Sequence edits in a minibinder against mitomycin resistance protein

The target was a bacterial mitomycin resistance protein.

Target sequence: MTHRDIAQFADIPNVGPATIKDLRTIGIHSPKDLIGQDPYQLYVRLCQLTNSRHDPCTLDIFMAAVSYMDGGPAQKWWEFSAERKRLLS

Starting binder sequence: NFNLDRDEFPDVATDRILEEAANPRVSKRQIRRLYREVMRIMRRRRFSDDPKDAMRDLFEHLMQ

All structures and binding effects described here were predicted by computation, not measured experimentally.

Candidate 1. The edit D15F, in helix 1 of the binder, decreased predicted affinity relative to the parent sequence, here the starting design. Asp15 had formed a salt bridge with target Lys85, whereas phenylalanine found no stable partner. The binder also shifted, and its Ala54 lost a backbone hydrogen bond to target Trp77, suggesting that the cost extended beyond one charge pair.

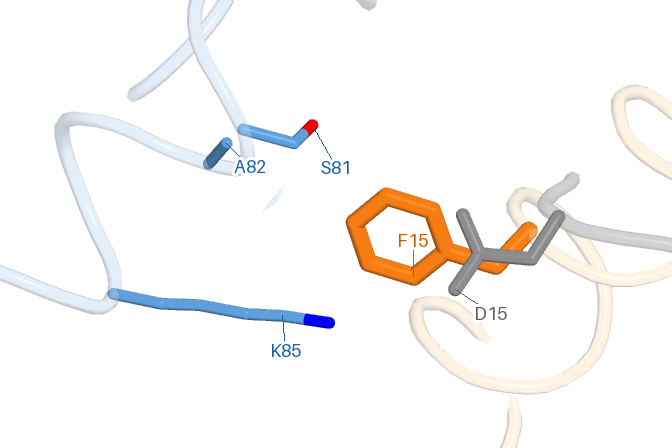
D15F, with the old side chain in gray, the new one in orange, and target Ser81, Ala82 and Lys85 in blue. Throughout, dashed lines are the polar contacts of just the one model drawn; the description keeps to bonds found in a majority of the models.

Candidate 2. With D57Q in helix 3, the binder ranked far worse. Asp57 had only grazed target Asn14, Trp77 and Trp78, yet the glutamine variant could not be placed reliably on the target. Such light contacts did not explain so large an effect.

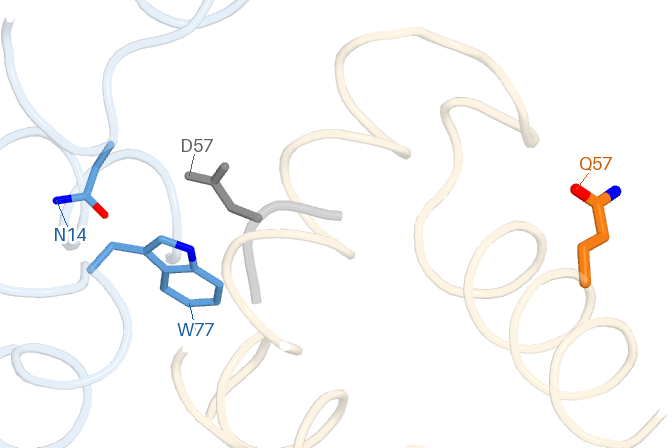
D57Q, overlaid on the parent pose beside target Asn14 and Trp77.

Candidate 3. M55R, also in helix 3, was predicted to be very harmful. Met55 had made marginal contact with target Trp77, and with arginine the binding arrangement became uncertain. A charge at this hydrophobic position may have disturbed the binder's own packing.

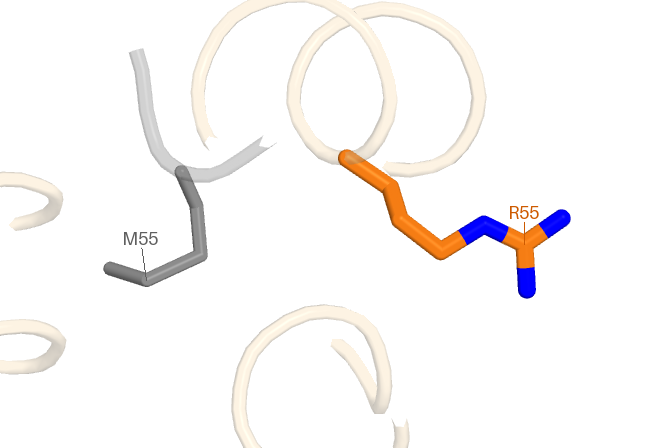
M55R, overlaid on the parent pose, with no target residue near enough to be drawn.

Candidate 4. The helix 3 edit H61S reduced predicted binding. His61 had rested against target Lys76 and Trp78, but the shorter serine reached only Trp78. The lost lysine contact may have mattered in the context of this parent sequence.

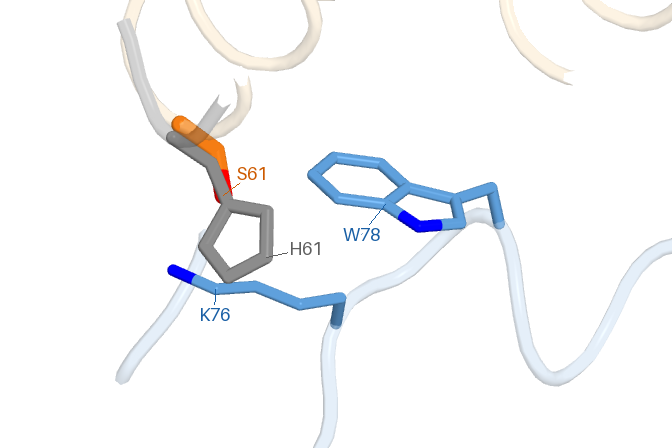
H61S beside target Lys76 and Trp78.

Candidate 5. L18M, in helix 1, was inferior by the score. Both leucine and methionine lay against target Trp78, so no lost partner accounted for the difference. The branched, less flexible leucine possibly fitted the indole ring better.

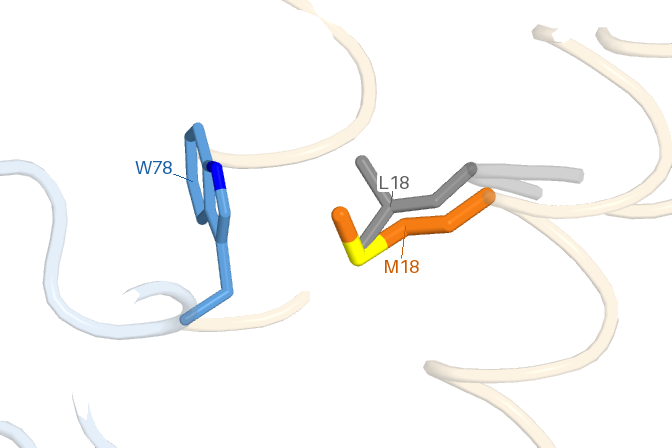
L18M beside target Trp78.

Candidate 6. D7N in helix 1 and D49K in helix 3 together decreased predicted affinity. Neutral Asn7 still touched target Arg53 but lacked the salt bridge made by Asp7. Asp49 had brushed target Ala18, whereas Lys49 had no lasting contact, and the neighboring binder Asp50 lost its hydrogen bond to target Thr58. Either edit could have been responsible, and neither was kept.

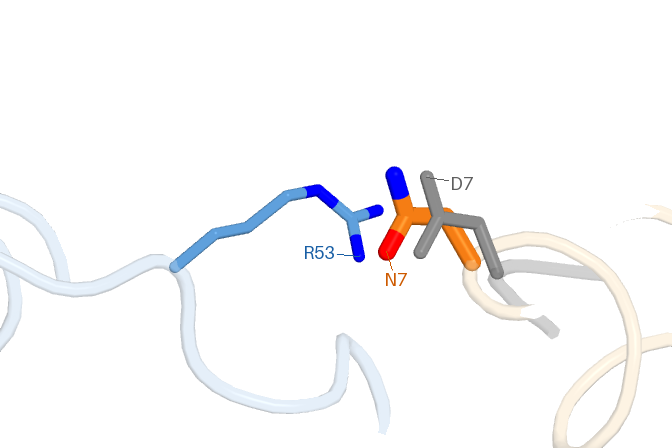
D7N beside target Arg53.

Candidate 7. With D50L in helix 3, predicted affinity increased greatly. Asp50 had hydrogen-bonded to target Thr58, but it had also held a negative charge close to target Asp22. Leucine instead nestled among target Ala18, Thr19, Cys57, Thr58 and Ile61, which offered considerable nonpolar surface. Burying that surface and relieving the repulsion probably outweighed the lost hydrogen bond. This candidate became the parent sequence.

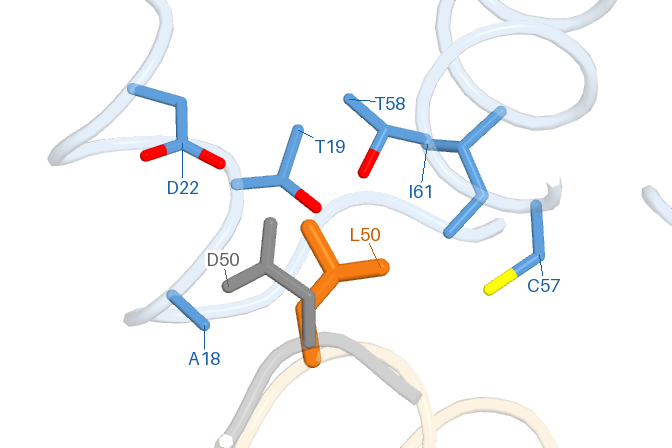
D50L among target Ala18, Thr19, Asp22, Cys57, Thr58 and Ile61.

Candidate 8. D5P in a loop and D53E in helix 3 together improved predicted binding. Binder position 5 had no persistent target contact before or after. Asp53 had scarcely reached target Ala18, while glutamate, longer by one methylene group, lay against target Gly16 and Ala18 and hydrogen-bonded to the Ala18 backbone. Elsewhere, binder Asp7 lost its packing against target Arg53. The added reach was a plausible cause of the gain, but proline might also have stiffened the loop, and neither edit was tested alone. Both joined D50L in the parent sequence.

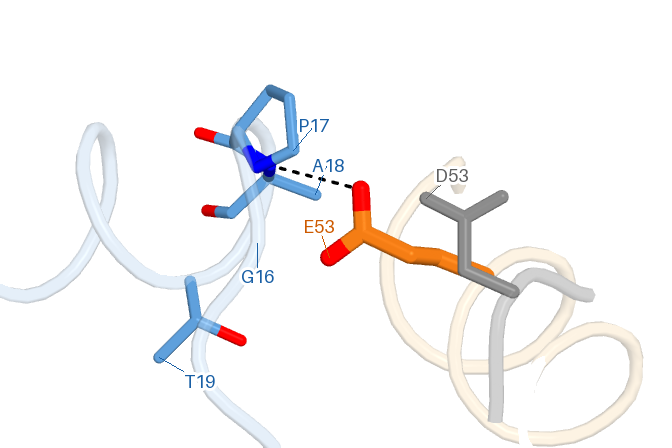
D53E beside target Gly16, Pro17, Ala18 and Thr19.

Candidate 9. P51M, in helix 3, left predicted binding essentially unchanged. Methionine kept the proline's contact with target Asp55 and added target Cys57. Binder Pro10 gained packing against target Asp55, and binder Glu53 a hydrogen bond to the backbone of target Gly16. However, binder Leu50 exchanged target Ala18 and Cys57 for Asp22. The gains and losses may have canceled, and the edit was not retained.

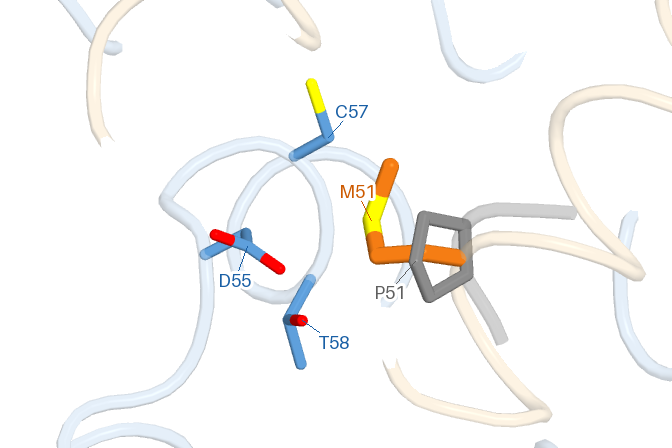
P51M beside target Asp55, Cys57 and Thr58.

Candidate 10. The helix 3 edit D49S ranked far worse than the parent sequence. Aspartate and serine both merely skimmed target Ala18, so direct contacts offered no explanation. Binder Pro10 and Asp11 gained contacts with target Asp55 and Pro56, respectively, while binder Glu53 and His61 lost their packing against target Gly16 and Lys76. Asp49 may have helped to stabilize or position its helix, an inference compatible with the earlier candidate containing D49K.

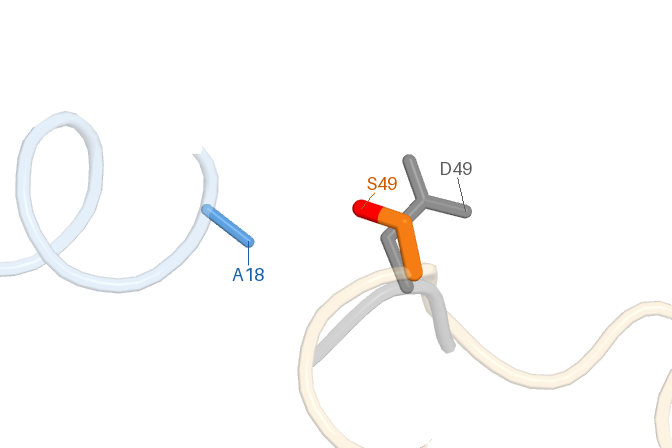
D49S beside target Ala18.

Candidate 11. Combining D11Y in helix 1 with L58Y in helix 3 sharply reduced predicted binding. Asp11 had formed a salt bridge with target Arg84 and touched Lys85, whereas Tyr11 lay against target Arg53, Pro56 and Leu88. Tyr58 kept the leucine's contact with target Trp78 and added Trp77. The binder moved, so that its Thr14 hydrogen-bonded to target Asp55 and its Asp15 took over the Arg84 and Lys85 contacts. Meanwhile, binder Leu18 parted from target Trp78, and binder His61 from target Lys76. The new contacts apparently did not compensate, although this candidate could not separate the effects of the two edits.

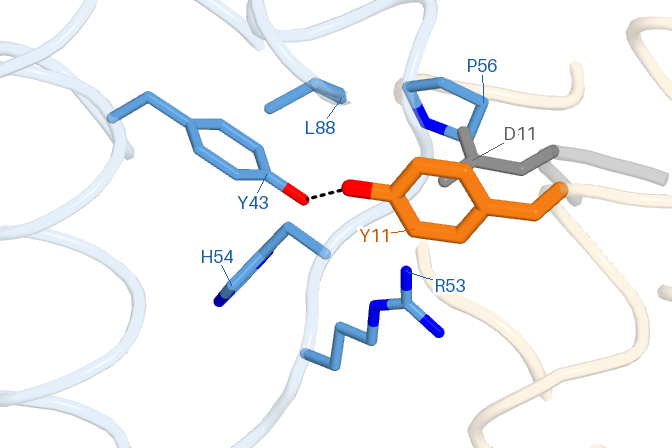
D11Y, with the parent binder overlaid on the new pose, near target Tyr43, Arg53, His54, Pro56 and Leu88.

Candidate 12. F47A, in a binder loop, was predicted to be harmful. Phe47 had leaned on target Asp55, which alanine hardly reached. Binder Pro10 and Pro51 gained contacts with target Asp55 and Cys57, respectively, but binder Leu50 traded target Ala18 and Cys57 for Asp22, and binder His61 lost target Lys76. The large ring may have braced this part of the interface.

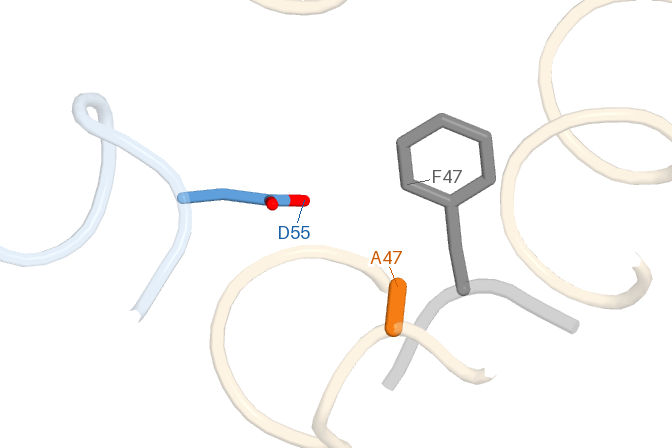
F47A beside target Asp55.

Candidate 13. H61S, now made in the parent sequence carrying D5P, D50L and D53E, was predicted to be harmless. As in candidate 4, serine kept target Trp78 and lost Lys76, so the local contacts did not explain the different outcome. Better interactions elsewhere may have made the lysine contact dispensable. The edit brought no clear gain and was not carried forward.

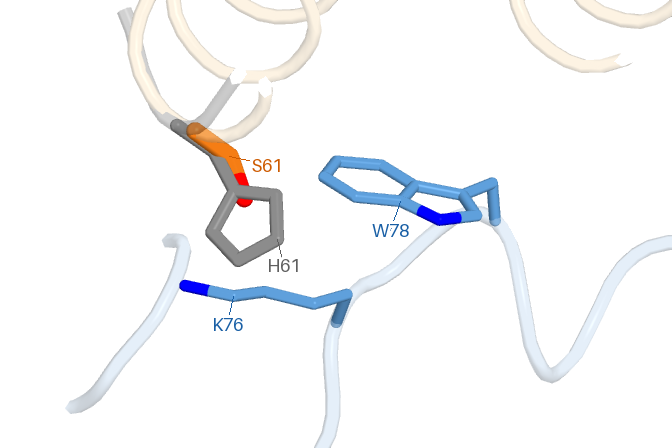
H61S with target Lys76 and Trp78.

Candidate 14. With L58Y alone, predicted affinity decreased steeply. Tyrosine, like leucine, lay against target Trp78, but binder Thr14, Leu18 and Glu53 lost their packing against target Trp77, Trp78 and Gly16, respectively. Only binder Asp7 gained packing, against target Arg53. The bulkier ring probably crowded its neighbors away from the tryptophans, and this edit may likewise have accounted for much of the loss in candidate 11.

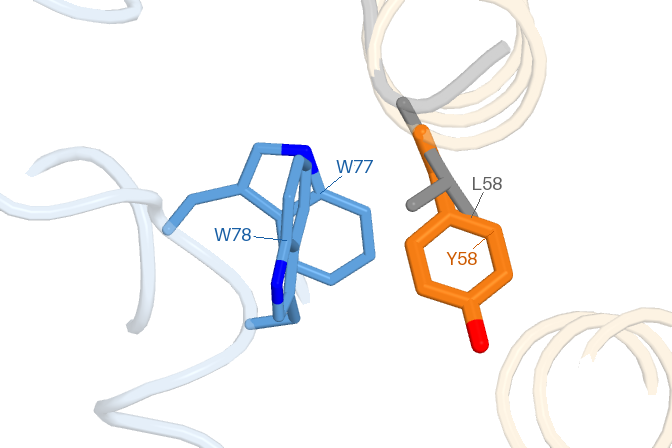
L58Y beside target Trp77 and Trp78.

Candidate 15. R36E in helix 2, paired with H61S, ranked about level with the parent sequence. Neither arginine nor glutamate at binder position 36 held a contact with the target, and Ser61 again touched target Trp78 without Lys76. Comparison with candidate 13 suggested that this charge reversal outside the interface had little effect. Neither edit was adopted.

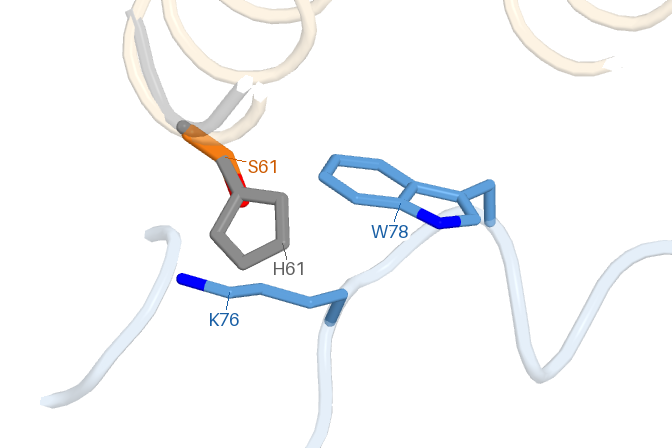
H61S near target Lys76 and Trp78.

Candidate 16. P10V, in helix 1, was superior by the score. Pro10 had made only glancing contact with target Asp55 in the parent sequence, whereas valine packed against both Asp55 and Cys57. Binder Glu53 gained hydrogen bonds to target Thr19 and the Gly16 backbone. Against this, binder Asp11 came close to the like-charged target Asp60, and binder Phe47 and Leu50 lost their packing against target Asp55 and Cys57, respectively. The branched valine seemed to take over those two contacts, and replacing proline may also have regularized the helix. The edit was kept.

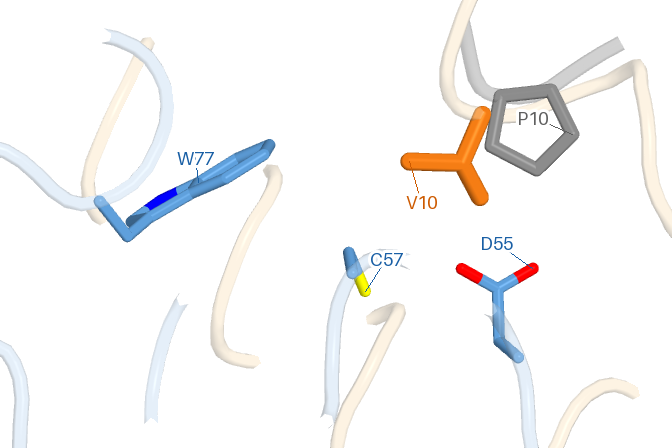
P10V beside target Asp55, Cys57 and Trp77.

Candidate 16 was the best design overall. It carried D5P, P10V, D50L and D53E, ranked far better than the starting design, and had a confidently predicted interface.

Final binder sequence: NFNLPRDEFVDVATDRILEEAANPRVSKRQIRRLYREVMRIMRRRRFSDLPKEAMRDLFEHLMQ

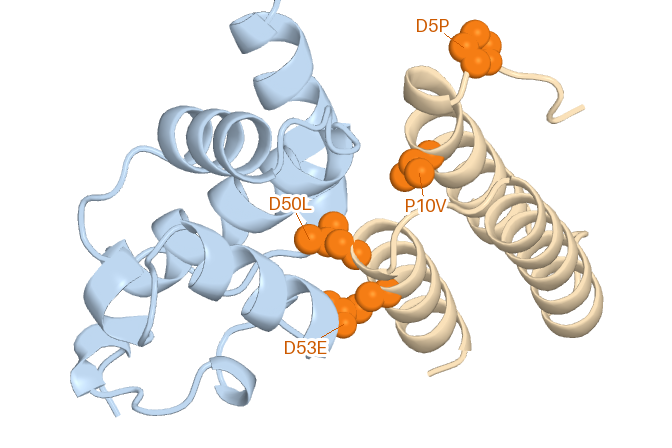
The final complex, with the target in pale blue, the binder in pale orange, and side chains that differ from the start as orange spheres.

The predictions most clearly favored a nonpolar leucine over aspartate at binder position 50, against target Thr19, Thr58 and Ile61. They also favored valine at position 10, against target Asp55 and Cys57. Glutamate at position 53 supplied hydrogen bonds to target Gly16, Ala18 and Thr19, although its benefit was never separated from that of binder Pro5. Binder Thr14, Ala54 and Met55 covered target Trp77, while binder Leu18, Leu58 and His61 covered target Trp78, with serine tolerated at position 61 only in the later parent sequence. Acidic side chains completed the interface, with binder Asp7 paired to target Arg53 and binder Asp11 to target Arg84 and Lys85.

The predictions disfavored phenylalanine at binder position 15, methionine at 18, arginine at 55 and tyrosine at 58, as well as trimming Phe47 to alanine. They also favored keeping binder Asp49 and Asp57, where even modest edits greatly reduced predicted binding despite only faint contact with the target.